Interviewer: The target is a bacterial type II toxin-antitoxin system RelE/ParE family toxin.

Target sequence: MIRSFKDKTTEAVSTGKAPKGFPADLLRTAQRKLFMLDNATELMDLGVPPGNRLEALKGDRAGQYSIRINEQFRVCFRWTDGGADDVEITDYH

Starting minibinder: SRERYRRMSLEELRRLAARNKRRKERYEARVRELEARLAELEARGASEDEVFRTLMEISAAELNAAKGATIHRYAMEEIERRLQ

This is the structural model for those sequences.
Amino acid sequence: MIRSFKDKTTEAVSTGKAPKGFPADLLRTAQRKLFMLDNATELMDLGVPPGNRLEALKGDRAGQYSIRINEQFRVCFRWTDGGADDVEITDYH
Amino acid sequence: SRERYRRMSLEELRRLAARNKRRKERYEARVRELEARLAELEARGASEDEVFRTLMEISAAELNAAKGATIHRYAMEEIERRLQ
């Protein structure tokens, strides 16, 4: 379950909207990943789909995880007690 | 979360593993069906709402397959631990 978003753009995408300036070619994949994250009850369930490439982040993002949208973009989040916090779509290349 | 498996009988673990292997397989087949439907919707220019709903169904089916795979794996690991 998503408990919080880092920004309004990510929140809008999660509801099926196309925010101004959001890359149109990312929209459907981002919506699919956000919906999967919102319905996940266990972190490791997100690691089973091979395209997700679930990763524990390091450095300045230590304590976060990501799942892949494409080669350039990821959904980043913190995971506690069956839920996700500070969910954001991030350019992460 | 792994503790519940250690409290289950070997018979219960085997039933749980078998059930969740079938759940995984059922939802994987559902994903393939829905992906084919999505391709058909896109080819005929279906509305954005129809496409979005189908994407949500795919994500739900993928998550159910992943849940089945996870539970099956944990149950099998506990069975194997006891048989050592």

Designer: Every structure and binding effect here is a model's prediction, not a measurement.

Interviewer: Does changing the binder's Arg53 to Ala and Glu62 to Gln make it stronger, weaker or no different?

Designer: Weaker, by prediction. Glu62 forms a salt bridge with target Arg32 and lies against target Met36, while Arg53 has no steady contact. The variant cannot be placed reliably. Losing the negative charge may matter, but the changes come together. The starting design remains the parent, our best so far.

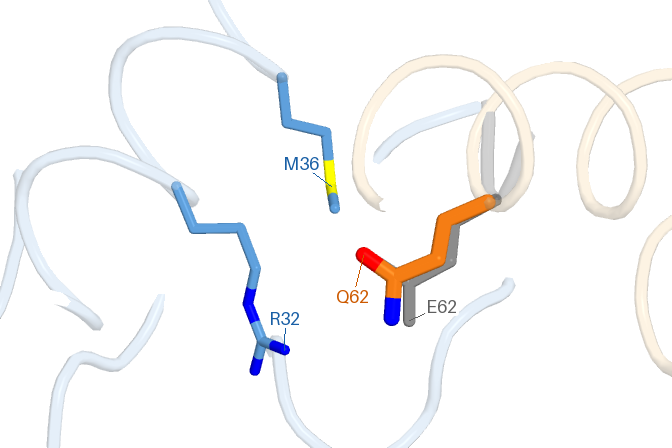
Binder Glu62 to Gln beside target Arg32 and Met36, with the old side chain gray, the new one orange and target residues blue. Dashes in these pictures mark polar contacts in a single prediction; the text counts only contacts that most of the models share.

Interviewer: Do Leu63 to Lys and Thr70 to Ile damage binding?

Designer: They do; predicted binding suffers. Leu63 rests against target Asn39 and Ala40, and Thr70 grazes target Asp45 and Val48. The new contacts are uncertain, but a charge may be costly where leucine was packed.

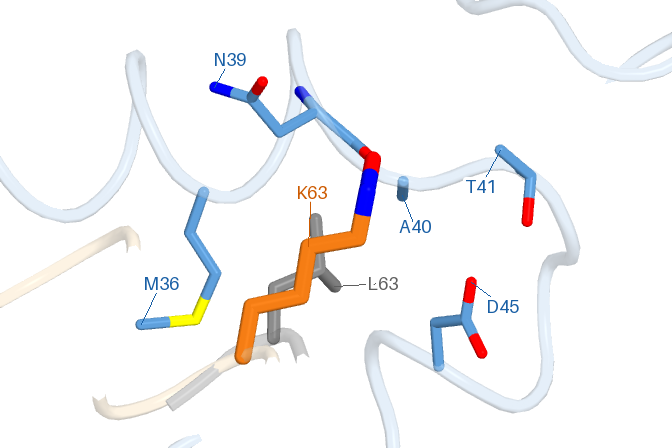
Binder Leu63 to Lys near target Asn39 and Ala40.

Interviewer: Summarise the consequence of Leu55 to Tyr with Leu63 to Tyr.

Designer: Reduced binding is predicted. Leu55 meets target Arg28 and Arg32, and Leu63 meets target Asn39 and Ala40. The rings may be too bulky, though no dependable pose confirms it.

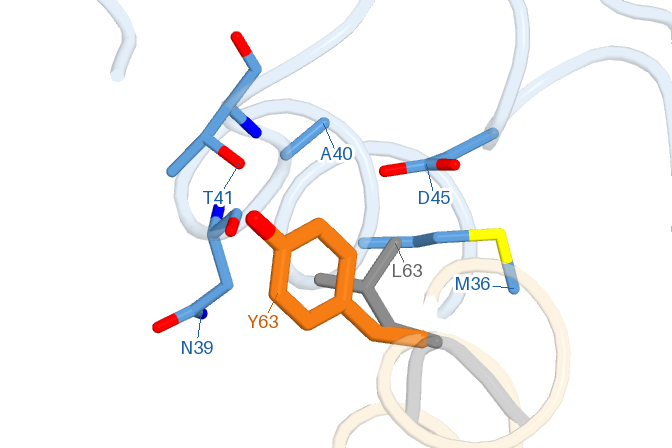
Binder Leu63 to Tyr, overlaid on the parent's pose, near target Asn39 and Ala40.

Interviewer: Is Glu35 to Lys with Ile58 to Val expected to enhance or reduce affinity?

Designer: To reduce it. Binder Glu35 pairs with target Arg32, which Ile58 only brushes. The variant's placement is unresolved, but lysine would plausibly turn attraction into repulsion.

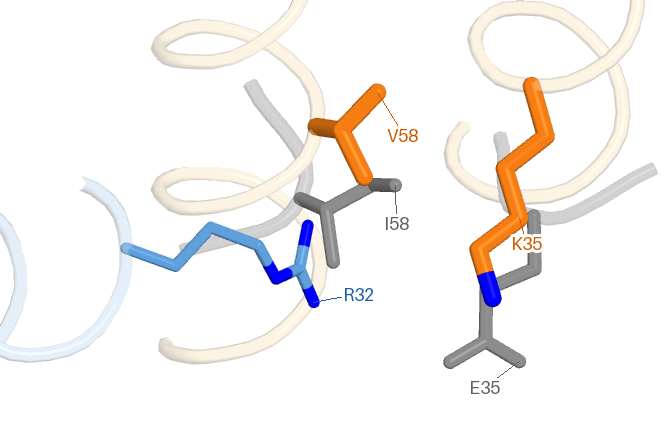
Binder Glu35 to Lys and Ile58 to Val beside target Arg32.

Interviewer: How would you categorise Phe52 to Ile with Ala66 to Thr?

Designer: Affinity-reducing, in the model. Phe52 covers target Gly16 and Gln31, and Ala66 sits against target Val48. Without a reliable pose, I can only suggest that the lost ring or the added branch spoils the fit.

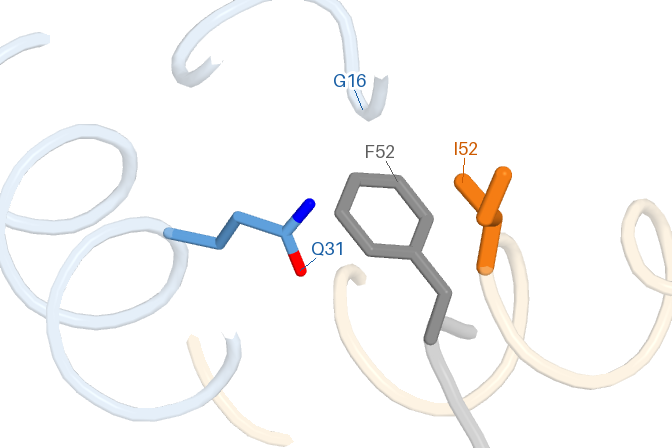
Binder Phe52 to Ile beside target Gly16 and Gln31.

Interviewer: Where does Ala66 to Lys with Tyr74 to Gln fall: stronger, weaker or unchanged?

Designer: A weaker predicted binder. Tyr74 only skims target Met44, whereas Ala66 fits against target Val48, where a long, charged side chain may be unwelcome. The model settles on no clear arrangement.

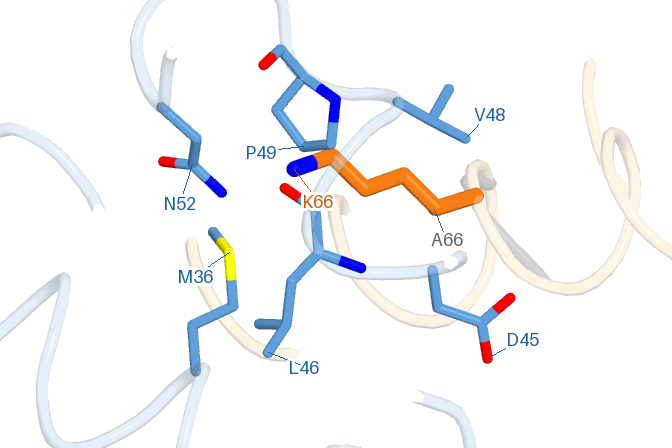
Binder Ala66 to Lys, overlaid on the parent's pose, near target Asp45, Val48 and Pro49.

Interviewer: Does Leu63 to Met alone harm binding?

Designer: It does; modelled binding drops. Leucine packs against target Asn39 and Ala40, while methionine's contacts are undetermined. Both are hydrophobic, so I infer that leucine's branched shape matters, consistent with the lysine and tyrosine designs.

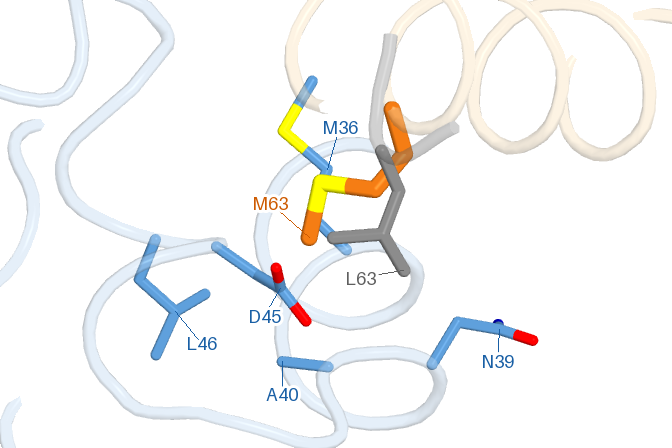
Binder Leu63 to Met near target Met36, Asn39 and Ala40.

Interviewer: What follows from Ser59 to Val with Glu62 to Arg?

Designer: Reduced predicted binding. Ser59 hydrogen-bonds to the backbone of target Arg32 and touches target Phe35. Valine has no hydroxyl, and Arg62 would replace a salt bridge to target Arg32 with a like charge. Either could explain why no convincing pose emerges.

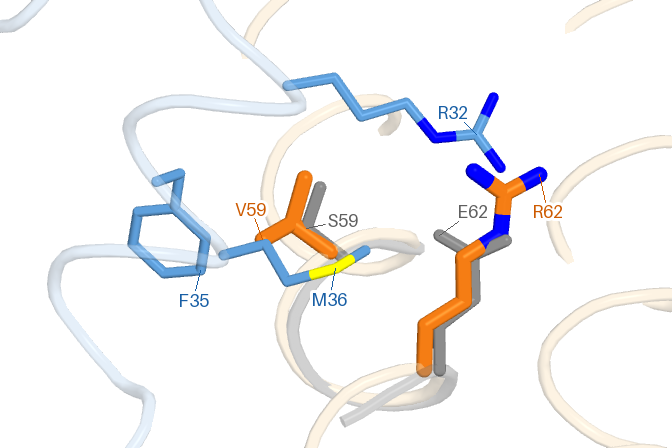
Binder Ser59 to Val and Glu62 to Arg, overlaid on the parent's pose, near target Arg32, Phe35 and Met36.

Interviewer: Should Tyr74 to Met raise or lower affinity?

Designer: It is expected to raise it. Both side chains just graze target Met44, but Ala66 gains contact with target Pro49. Flexible methionine may let the helix settle better, though its own contacts explain little. This design becomes the parent.

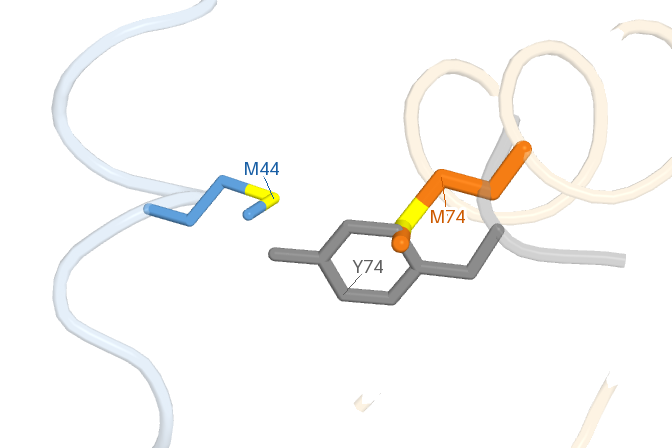
Binder Tyr74 to Met beside target Met44.

Interviewer: Categorise Met56 to Tyr with Ser59 to Tyr.

Designer: Strongly affinity-reducing, by prediction. Both original residues lie against target Phe35, and Ser59 also meets target Met36 and the backbone of target Arg32. Two rings may overcrowd this patch, but their placement is uncertain.

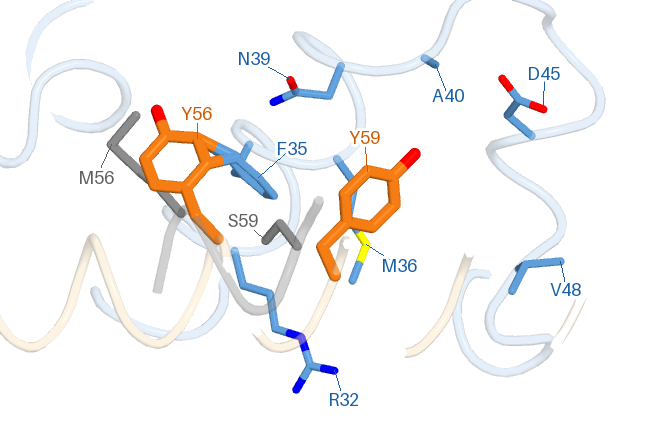
Binder Ser59 to Tyr and Met56 to Tyr near target Arg32, Phe35 and Met36.

Interviewer: Stronger, weaker or unchanged with Ser59 to Leu and Glu62 to Tyr?

Designer: Far weaker, the model predicts. The changes remove the hydroxyl and the carboxylate that engage target Arg32, and add bulk near target Met36. No trustworthy pose shows which matters more.

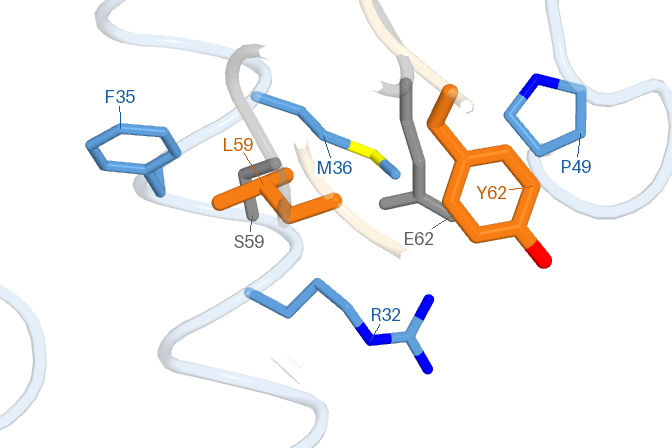
Binder Ser59 to Leu and Glu62 to Tyr near target Arg32, Phe35 and Met36.

Interviewer: Does Ser59 to Thr with Arg73 to Phe damage binding?

Designer: It doesn't; predicted binding improves. Thr59 hydrogen-bonds to target Arg32 and packs against it, keeping serine's contacts with target Phe35 and Met36. Position 73 has no steady contact before or after. The binder shifts: Met56 gains target Gln31 and Arg32, and Ala60 gains target Phe35, while Phe52 and Leu55 leave that ring and Glu35 loses its salt bridge. Threonine plausibly adds packing while keeping a hydroxyl, but this design cannot separate the changes. Both carry forward.

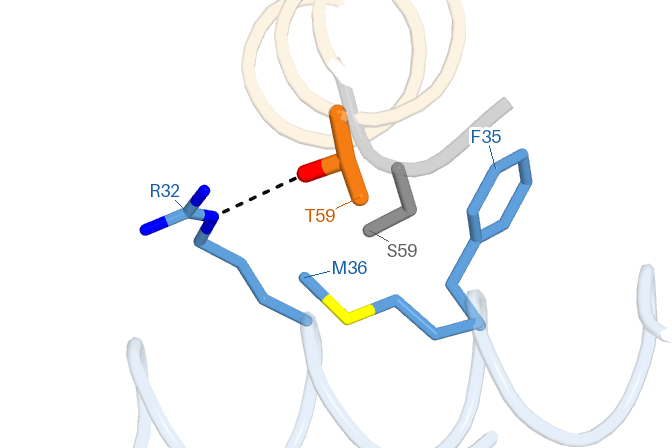
Binder Ser59 to Thr beside target Arg32, Phe35 and Met36.

Interviewer: Sum up Arg14 to Tyr with Asn20 to Gly.

Designer: Enhanced binding is predicted. Neither position steadily touches the target in either design, so the cause is unclear. The pose shifts, with Phe52 trading target Thr15 and Gly16 for target Arg28 and Arg32. Leu63 gains target Asn39, and binder Glu42 loses its salt bridge to target Arg28. This is the new parent.

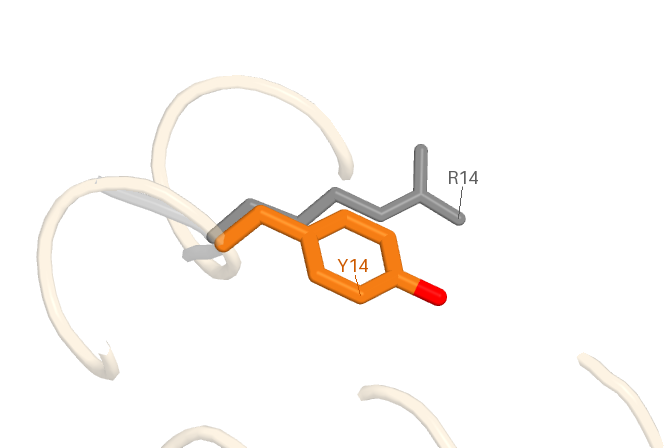
Binder Arg14 to Tyr, with the old binder overlaid on the new pose and no target residue close enough to draw.

Interviewer: Is Thr59 to Asp with Ala66 to Tyr expected to enhance or reduce affinity?

Designer: To reduce it sharply. Thr59 nestles among target Arg32, Phe35 and Met36, and Ala66 against target Asp45 and Val48. The variant has no clear pose; burying a charge or forcing in a ring could each be responsible.

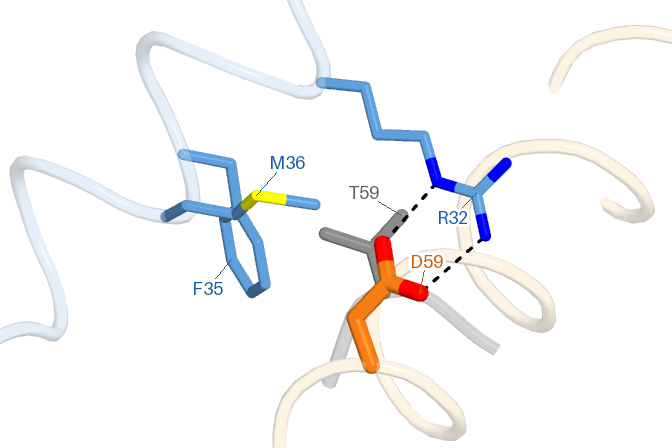
Binder Thr59 to Asp beside target Arg32, Phe35 and Met36.

Interviewer: Which category fits Phe52 to Glu with Leu55 to Gln?

Designer: Strongly affinity-reducing, as computed. Glu52 forms a salt bridge with target Arg28 but lacks the ring's contacts with target Gln31 and Arg32. Gln55 still touches target Arg32 and adds a hydrogen bond, while Thr59 loses its own. Ala60 and Leu63 also lose target Phe35 and Met36, respectively. The new polar contacts apparently cannot repay those losses.

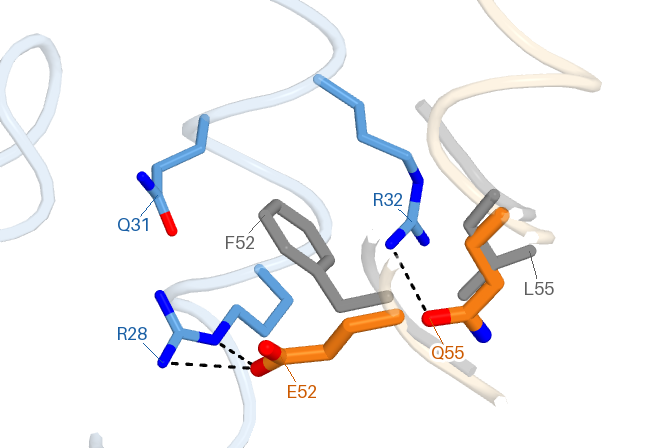
Binder Phe52 to Glu and Leu55 to Gln beside target Arg28, Gln31 and Arg32.

Interviewer: Sort Glu62 to Lys with Lys67 to Ile: stronger, weaker or unchanged?

Designer: A much weaker predicted binder. In the parent, Glu62 only brushes target Arg32 and Met36, and Lys67 hydrogen-bonds to the backbone of target Asn39. Isoleucine's side chain cannot make that bond, and Lys62 may repel the arginine, though the new geometry is unresolved.

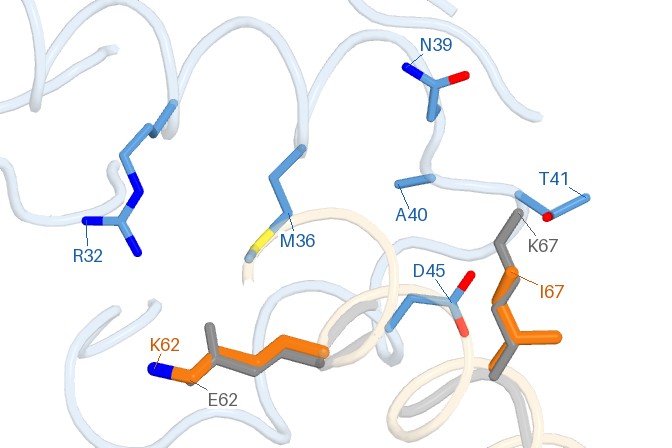
Binder Lys67 to Ile and Glu62 to Lys, overlaid on the parent's pose, near target Arg32, Asn39 and Asp45.

Interviewer: Does changing the binder's Arg19 to Glu and Glu42 to Gln hurt?

Designer: It doesn't; modelled binding improves, and both changes join the parent. Neither position has a steady target contact before or after, so contacts don't explain the gain.

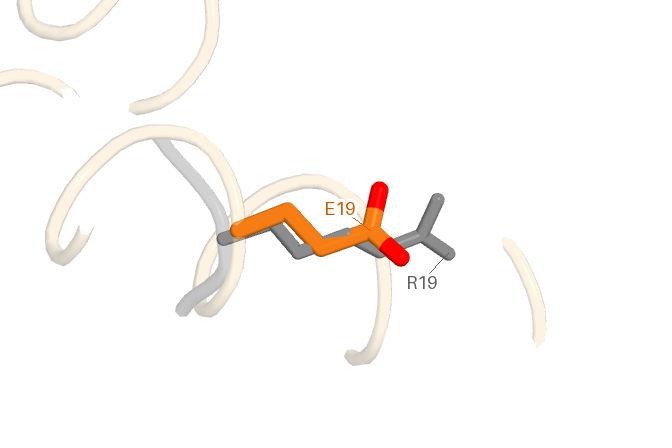
Binder Arg19 to Glu, with no target residue close enough to draw.

Interviewer: What is the consequence of Arg22 to Ala with Thr59 to Ser?

Designer: Greatly reduced predicted binding. Serine keeps a hydrogen bond to target Arg32 but loses threonine's packing against target Arg32 and Met36. Leu63 also loses that methionine, although Glu62 gains it. Position 22 has no steady contact either way, so I suspect threonine's methyl group matters, though it isn't tested alone.

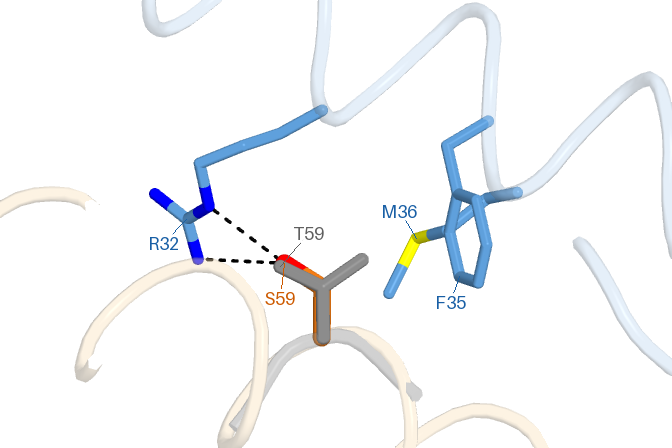
Binder Thr59 to Ser beside target Arg32, Phe35 and Met36.

Interviewer: Should Ser1 to Asn with Glu62 to Ser raise or lower affinity?

Designer: It is expected to lower it greatly. Ser1 skims target Glu42, and Asn1 skims target Asp81 as well. Ser62 loses glutamate's light touch on target Met36. Thr59 stops packing against target Arg32, and Leu63 against target Met36 and Ala40. Glu62 may support its neighbours more than its own contacts suggest.

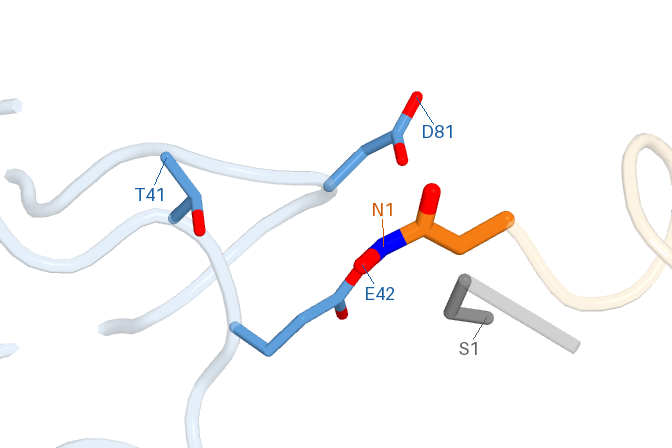
Binder Ser1 to Asn near target Thr41, Glu42 and Asp81.

Interviewer: Which design is best overall?

Designer: The one combining Arg14 to Tyr, Arg19 to Glu, Asn20 to Gly, Glu42 to Gln, Ser59 to Thr, Arg73 to Phe and Tyr74 to Met. It is predicted to bind far better than the start, with a confidently modelled interface.

Its sequence: SRERYRRMSLEELYRLAAEGKRRKERYEARVRELEARLAELQARGASEDEVFRTLMEITAAELNAAKGATIHFMAMEEIERRLQ

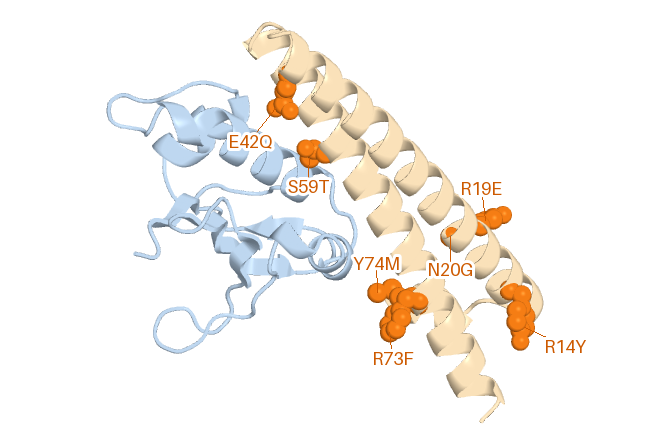
The whole final complex, with the target pale blue, the binder pale orange and side chains that differ from the start as orange spheres.

Interviewer: What does this target want from a binder?

Designer: The predictions favor a largely hydrophobic face on the binder's third helix. Phe52, Leu55 and Met56 gather around target Arg32, with Phe52 reaching target Arg28 and Gln31, and Met56 and Ala60 meeting target Phe35. Position 59 suits a small side chain with a hydroxyl, preferably threonine. Position 63 suits leucine, against target Met36, Asn39 and Ala40.

Further along, small Ala66 and Ala69 fit against target Val48. Lys67 hydrogen-bonds to the backbone of target Asn39, and Thr70 to target Asp45. In the final model, Phe73 rests on target Met44 and Met74 on target Glu42.

The predictions also favor keeping Glu62, and avoiding bulk at 59 and 66, polar replacements at 52 and 55, and even methionine at 63. Only positions 63 and 74 are changed alone, so the other preferences are inferred from paired changes and modelled contacts.